A lone tryptophan sits among the aromatic side chains on the exposed β-sheet of the target, a bacterial cold-shock protein. The binder designed against this face was a nanobody, with residues numbered sequentially along each chain rather than by an antibody scheme. Every structure and outcome here was computed, and none was measured.

Target sequence: MAERETGTVKWFNAGKGYGFIERDNGEGDVFVHYSAINGAGFKTLDEGQRVEFDVVESDKGPQAQDVEALGESVTSFSTGPEDSEEIFSDDTDSVF

Starting nanobody: EVQLVESGGGLVQAGGSLRLSCVASGITIEDDATAWYRQPPGNERDWVATIYRTTRLYADSVKGRFTVSRDNAKNTLYLQMNSLEPEDTATYYCWDFDYEIWGQGTLVTVSS

Here is the predicted structure of the unmutated complex.
């Protein structure tokens, strides 16, 4: 029954406590209630936020459950300009 | 003072069409997710359709026959029902996900 999907938050209103997620599989949007969002301090989602979730059917239509906010959708590491400068290091040597 | 009032129900022949209205008072529904439900006689209330912003969702039993829409200037939710069947006979209710309130309902009877 529980099948993890990924998607992008299409709309979420923290004051209302709900929103909708655009599913990556193209099957339309799924409703999300704030109580289904995992994690403390993130009872909200931002429009465009990448998320992972299960979809269950309910009497109120399909609903997302166990919604987890994904961090970066792409590794944001970029190689800085090369070697024009060395990083300062002033740490005391600790051997171990 | 916050109310949802459904109207437009009545008796209609099978194969016919009907448009239901749900007028909101004391709240603004423009940014809310809102929905239609129906309760057939002697049965539980079933979900019919949901609209939020420009997205519309439908139960399989009504897909292709019913269309939900909203007129923000009139603060009104609509349900256009086409190709009605006797199984569509029910009291239709609107629901606002934000305020979590029901209307009083409007009876639709589909007869042959």
């Amino acid at each position: 029954m529980a099948e993890r999907e990924t998607g992008t938050v299409k709309w979420f209103n923290a004051g209302k406590g709900y929103g909708f997620i655009e599913r990556d599989n193209g099957e339309g949007d799924v409703f999300v209630h704030y109580s289904a969002i995992n994690g403390a301090g993130f009872k909200t989602l931002d429009e465009g936020q990448r998320v992972e979730f299960d979809v269950v059917e309910s009497d109120k239509g399909p609903q997302a459950q166990d919604v987890e906010a994904l961090g970066e959708s792409v590794t944001s590491f970029s190689t800085g300009p090369e070697d024009s400068e060395e990083i300062f290091s002033d740490d005391t040597d600790s051997v171990f | 003072e916050v109310q949802l009032v459904e109207s437009g129900g009545g008796l209609v022949q099978a194969g016919g069409s009907l448009r239901l209205s749900c007028v909101a008072s004391g709240i603004t529904i423009e940014d809310d997710a809102t929905a239609w439900y129906r309760q057939p006689p002697g049965n539980e209330r079933d979900w019919v359709a949901t609209i939020y912003r420009t997205t519309r969702l439908y139960a399989d039993s009504v897909k292709g026959r019913f269309t939900v829409s909203r007129d923000n200037a009139k603060n009104t939710l609509y349900l256009q029902m086409n190709s009605l069947e006797p199984e569509d006979t029910a009291t239709y209710y609107c629901w606002d996900f934000d305020y979590e309130i029901w209307g009083q309902g409007t009876l639709v009877t589909v007869s042959s």

The target's strands presented that tryptophan, W11, along with K10, Y18, F20, D29, F31 and P62, while its loops supplied K16 and D59 to G61. The starting nanobody, the first baseline, laid CDR2 over W11 and F20 and brought CDR1 and CDR3 against K16 and Y18.

## Variant 1: A33L

A33L, in CDR1, raised the predicted affinity. Alanine had packed on the target's Y18 and F20, with a backbone hydrogen bond to Y18. Leucine kept all of this and also reached F31, probably filling the space over the aromatic rings better. Elsewhere, the binder's D31 gained a salt bridge to K16, and its Y52 and framework Y37 made new contacts. This variant became the baseline.

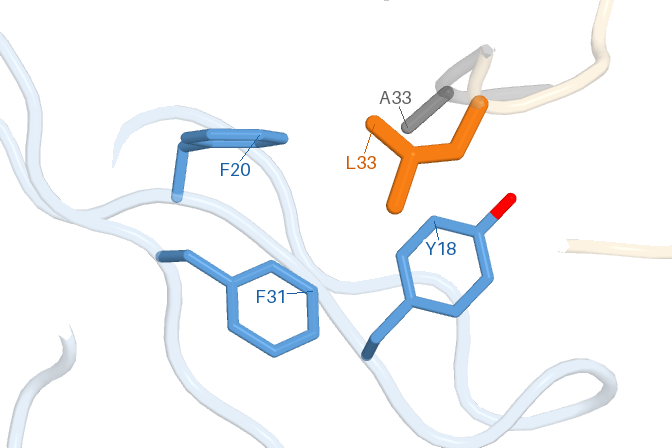
A33L beside the target's Y18, F20 and F31, with the old side chain gray, the new one orange and target residues blue. Here and below, any dashes link polar atoms that lie close in one sampled model; the text goes by what most predictions agree on, which may be fewer bonds.

## Variant 2: L57Q

With L57Q in CDR2, the nanobody was far less likely to bind, by the model. Leucine had rested against the target's D29. The variant could not be placed reliably on the target, so no new contacts were available to explain the drop.

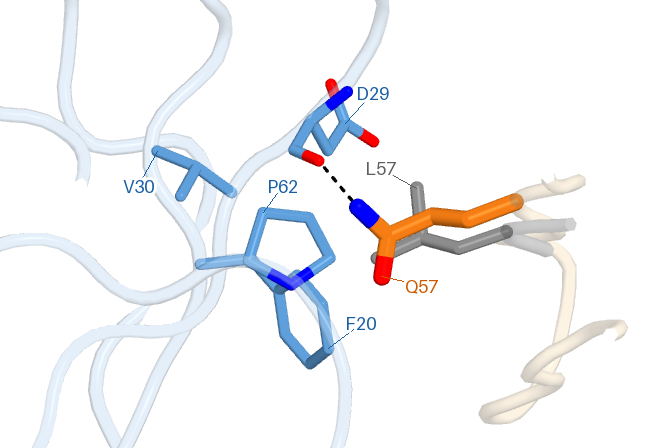
L57Q with the target's F20, D29, V30 and P62.

## Variant 3: Y52R

Y52R ranked much lower. This CDR2 tyrosine had touched the target's W11, Y18 and F20 at once, and with arginine no dependable complex emerged. A flexible, charged chain was presumably a poor substitute for a ring among three aromatic neighbours.

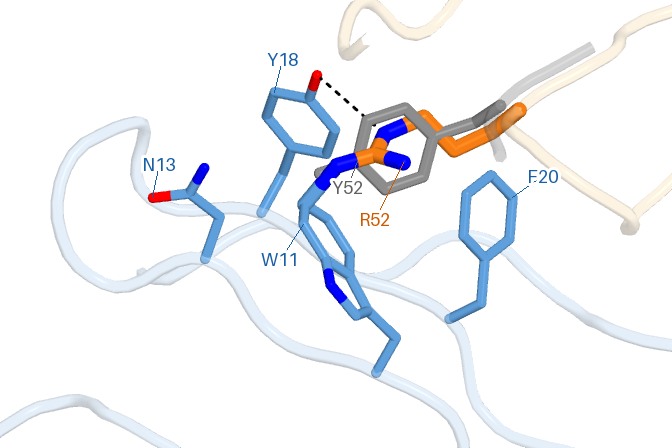
Y52R with the target's W11, N13, Y18 and F20.

## Variant 4: L33F/Y52V/F97K

L33F/Y52V/F97K was predicted to weaken binding greatly. All three original residues, one from each CDR, had packed on the target's Y18, and the variant found no convincing position. Crowding at 33, a lost ring at 52 or a new charge at 97 could each have contributed.

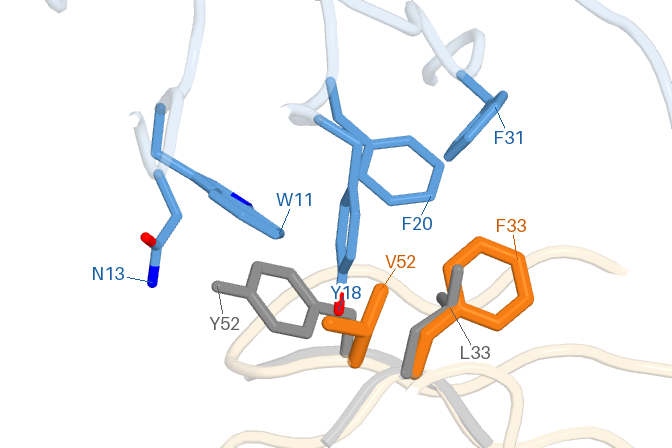
L33F and Y52V with the target's W11, Y18, F20 and F31.

## Variant 5: R56L

R56L left the ranking about level. Neither arginine nor leucine at this CDR2 position held a lasting contact with the target, which fits the indifference to charge. The binder's Y37 gained packing on the target's K60, but the baseline stayed as it was.

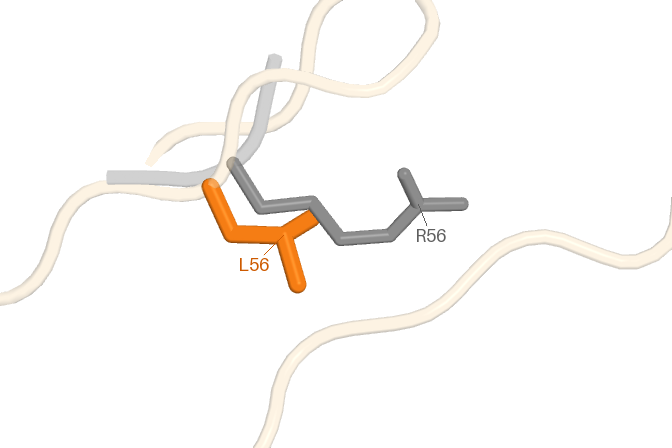
R56L, with no target residue near enough to draw.

## Variant 6: T55S/R56L/L57Q

T55S/R56L/L57Q ranked higher. T55 had hydrogen-bonded to the target's K10 and D29; serine bonded to W11 and D29 instead, and the binder's T54 took up K10. Q57 packed on F20 and hydrogen-bonded to the backbone of P62, which a leucine side chain cannot do. L56 only grazed D29, and the binder's Y37 and F97 lost contacts with the target's D59 and K60.

Alone, L57Q had been very damaging and R56L neutral. The smaller serine may have let the loop settle so that glutamine fitted, though T55S was never tried by itself. All three mutations entered the baseline.

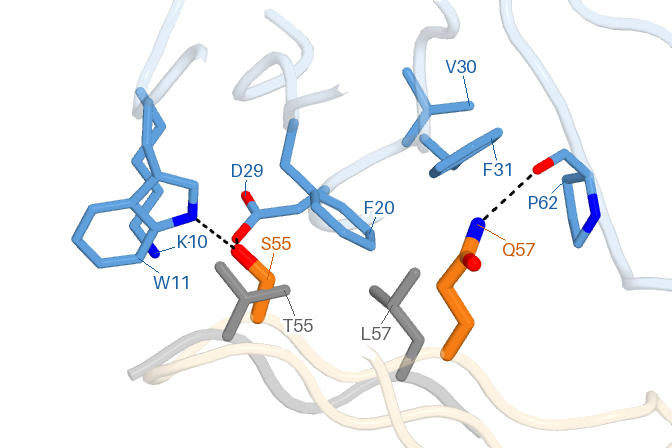
T55S and L57Q with the target's K10, W11, F20, D29 and P62.

## Variant 7: S55E/L56H

Predicted affinity fell steeply with S55E/L56H, and the model could not settle on a complex. Serine had hydrogen-bonded to the target's W11 and D29, whereas L56 made only glancing contact. A glutamate beside the carboxylate of D29 was the likelier problem, although the two mutations were not separated.

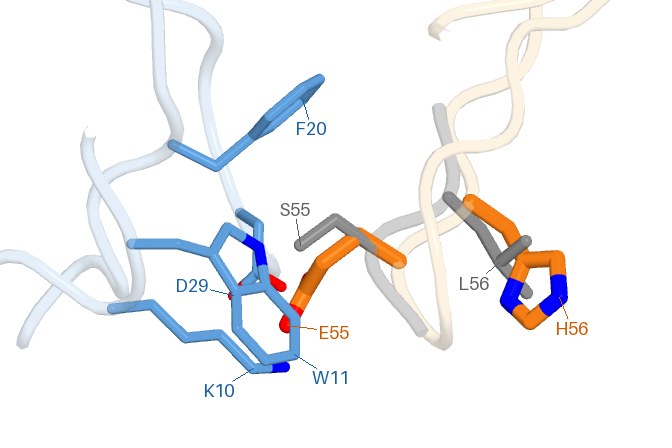
S55E and L56H laid onto the baseline's pose, with the target's K10, W11, F20 and D29.

## Variant 8: D32L/Q57V

D32L/Q57V ranked lower. In CDR1, a salt bridge to the target's K16 gave way to a faint leucine contact, while the binder's D31 lost its own bridge and L33 its backbone bond to Y18. Valine packed on the target's F20, D29 and P62 but lacked glutamine's hydrogen bond. Added nonpolar contact apparently did not repay the polar losses.

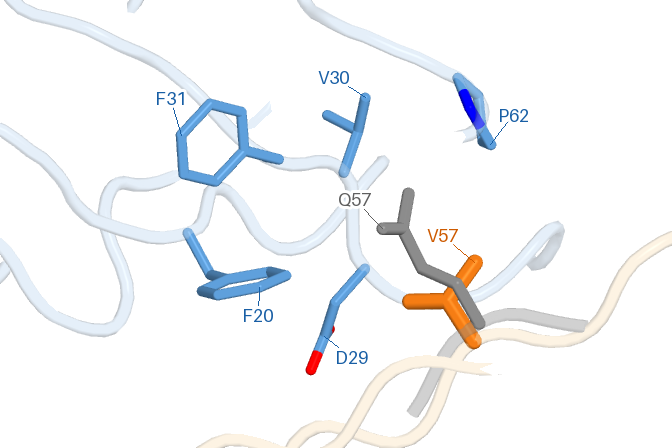
Q57V with the target's F20, D29, V30, F31 and P62.

## Variant 9: T54H/S55Y/Q57L

The model judged T54H/S55Y/Q57L less likely to bind. Histidine gave up threonine's contacts with the target's K10 and W11, and leucine dropped the bond to P62. Tyrosine packed broadly on K10, W11, F20 and D29 and still hydrogen-bonded to D29. However, the binder's Y52 came away from Y18 and F20, and its R53 from W11. The bulkier loop seemed to shift the nanobody, and gains at its Y37 and F97 did not compensate.

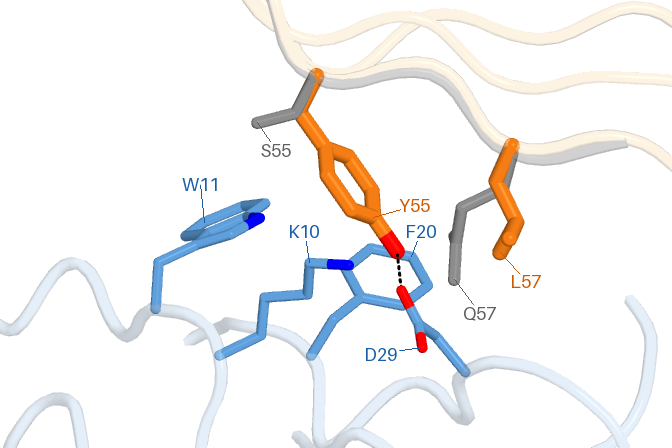
S55Y and Q57L, with the old binder laid onto the new pose, beside the target's K10, W11, F20 and D29.

## Variant 10: Y52V/T54Q/L56R

For Y52V/T54Q/L56R, predicted affinity was far lower. Valine still touched the target's W11 and F20 but no longer Y18, and glutamine merely brushed K10, where threonine had made a hydrogen bond. R56 stayed clear of the target, and the binder's D31 lost its salt bridge. Since arginine and leucine had earlier been interchangeable at 56, the changes at 52 and 54 were the more plausible causes.

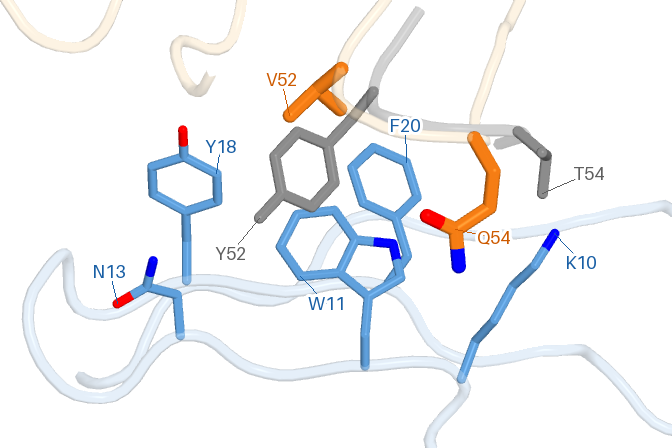
Y52V and T54Q with the target's K10, W11, Y18 and F20.

## Variant 11: T34L

T34L made no appreciable difference to predicted affinity. Although next to L33 in CDR1, neither threonine nor leucine engaged the target steadily, and the mutation was not kept.

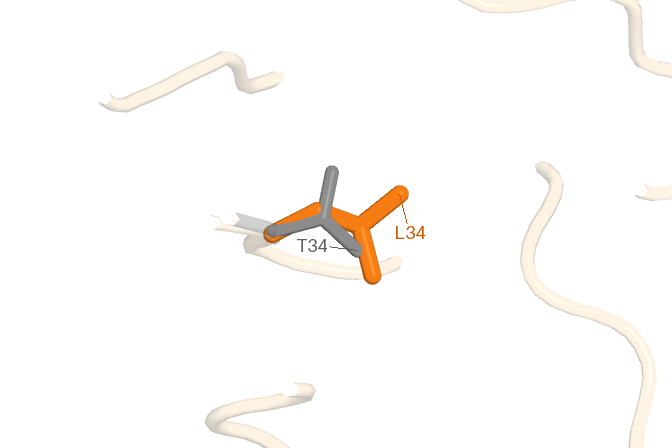
T34L, with no target residue within drawing range.

## Variant 12: D98R

D98R, in CDR3, was predicted to weaken binding severely. Aspartate had packed on the target's K16 and Y18, forming a salt bridge with the first and a hydrogen bond with the second. Arginine yielded no trustworthy complex, probably because it put a longer, positive side chain against the lysine.

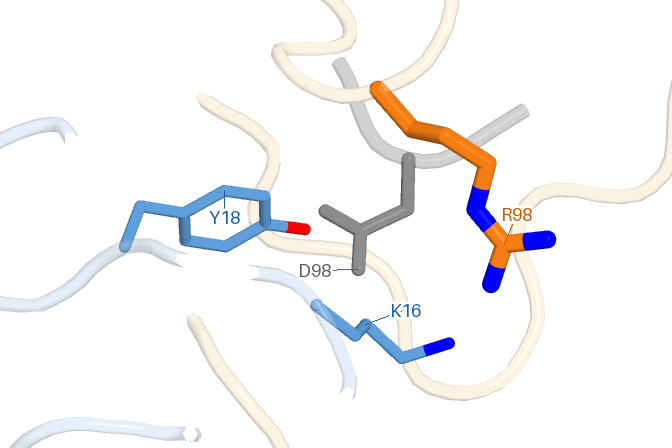
D98R with the target's K16 and Y18.

## Variant 13: F97Y/E100D

The CDR3 pair F97Y/E100D was predicted to strengthen binding. Tyrosine packed on the target's Y18 just as phenylalanine had, and neither acid at 100 made a stable contact. The binder's Y37 regained a hydrogen bond to the backbone of the target's D59, but the contacts did not reveal which mutation helped. Both were carried into the baseline.

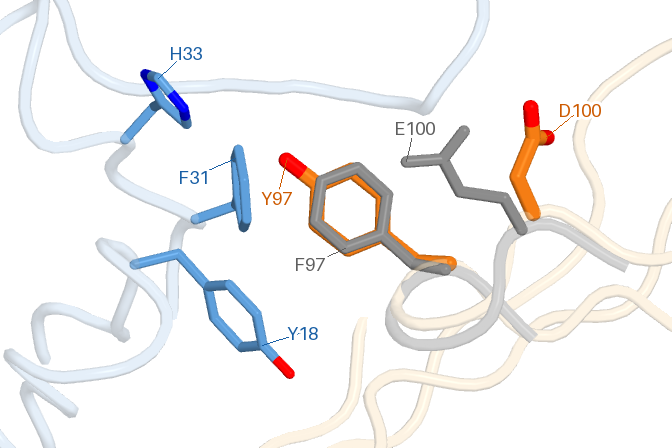
F97Y and E100D with the target's Y18, F31 and H33.

## Variant 14: Y52F/Q57I

Y52F/Q57I lowered the predicted affinity. Phenylalanine preserved the packing on the target's W11, Y18 and F20. Isoleucine touched D29 and P62 but lost glutamine's hydrogen bonds to both their backbones, as well as its contact with F20. That pointed toward position 57, without excluding a role for the tyrosine hydroxyl.

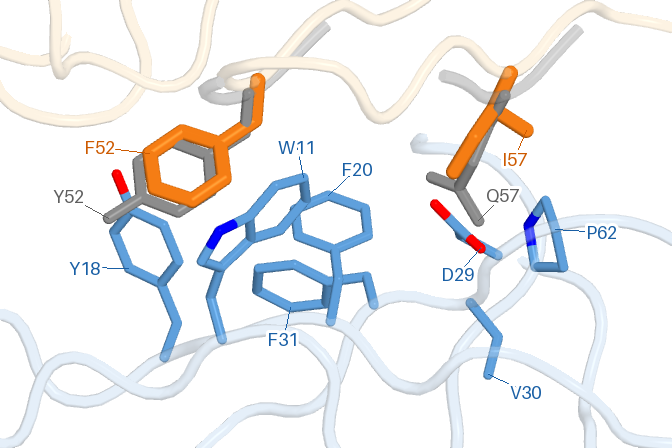
Y52F and Q57I with the target's W11, Y18, F20, D29 and P62.

## Variant 15: R53T

R53T ranked far below the baseline. Threonine still packed on the target's W11, while the neighbouring binder residue T54 exchanged its hydrogen bond to K10 for contact with W11. Arginine may have covered the indole more fully, perhaps through a cation–π interaction, but the contacts only partly explained so large a drop.

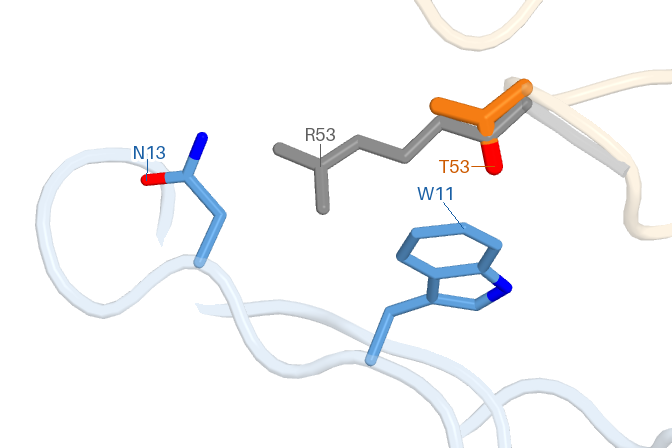
R53T with the target's W11 and N13.

## Variant 16: D32N

With D32N, predicted affinity was essentially unchanged. The salt bridge to the target's K16 became a hydrogen bond, suggesting that a polar partner sufficed while the binder's D31 and D98 supplied charge. The baseline retained aspartate.

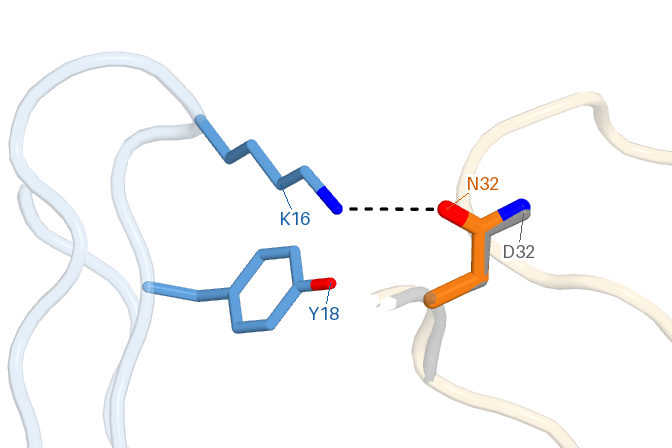
D32N with the target's K16 and Y18.

## Variant 17: D31G/Y52L/S55T

D31G/Y52L/S55T was much less likely to bind, by the model, and had no well-defined placement. It removed a salt bridge to the target's K16, took the ring away from W11, Y18 and F20, and added a methyl group beside D29. Any of these might have mattered.

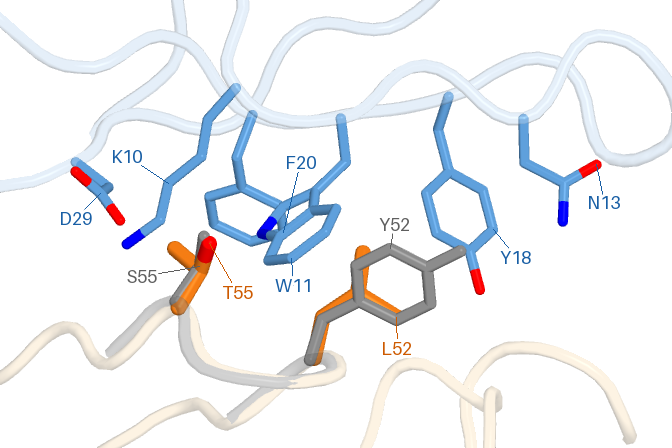
S55T and Y52L laid onto the baseline's pose, with the target's K10, W11, Y18, F20 and D29.

## Variant 18: T34L

On the updated baseline, T34L again ranked about the same. Position 34 remained out of steady contact with either side chain, and threonine stayed.

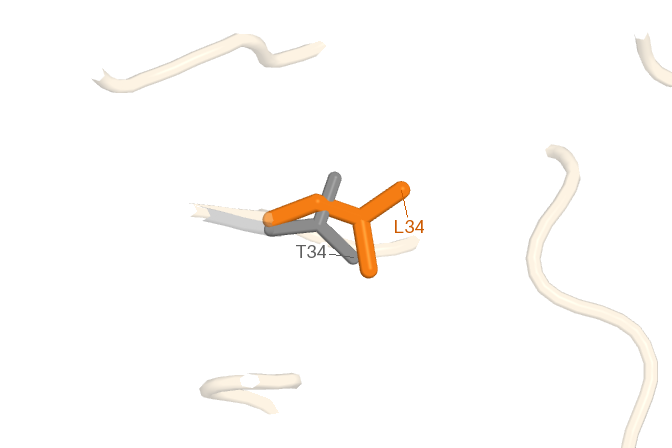
T34L, shown without target residues because none lay close enough.

## What this target wants from a binder

The best design was variant 13, carrying A33L/T55S/R56L/L57Q/F97Y/E100D. It ranked far above the start, although its modelled interface was only moderately certain.

Final nanobody: EVQLVESGGGLVQAGGSLRLSCVASGITIEDDLTAWYRQPPGNERDWVATIYRTSLQYADSVKGRFTVSRDNAKNTLYLQMNSLEPEDTATYYCWDYDYDIWGQGTLVTVSS

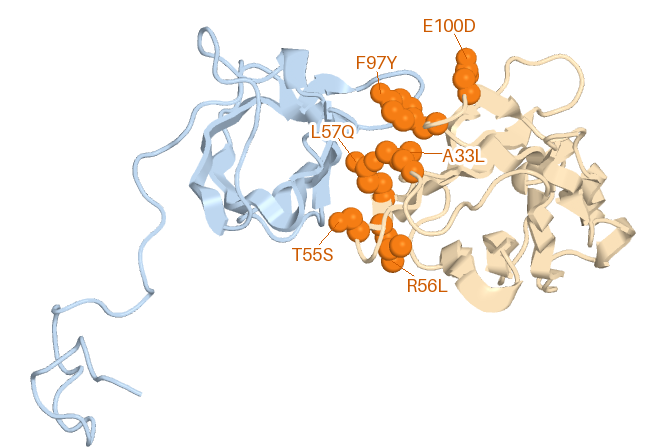
The final complex, with the target pale blue, the binder pale orange and side chains that differ from the start as orange spheres.

The predictions favored covering the target's W11, Y18, F20 and F31 with leucine at binder position 33, tyrosine at 52, arginine at 53 and an aromatic ring at 97. Around that core they favored polar partners: aspartates at 31 and 98 and aspartate or asparagine at 32 for the target's K16, and threonine at 54 for K10. Serine at 55 and glutamine at 57, introduced together, hydrogen-bonded to the target's W11, D29 and P62. The binder's Y37, W47 and W95 met the target's D59 to P62 stretch but were never varied.

Positions 34 and 56 tolerated the single swaps tried. The predictions argued against arginine at 52 or 98, threonine at 53, and glutamine at 57 without its accompanying changes. On the weaker evidence of combined mutations, they also disfavored aliphatic residues at 52, bulky or acidic ones at 55, and trading the hydrogen bonds of Q57 for hydrophobic packing.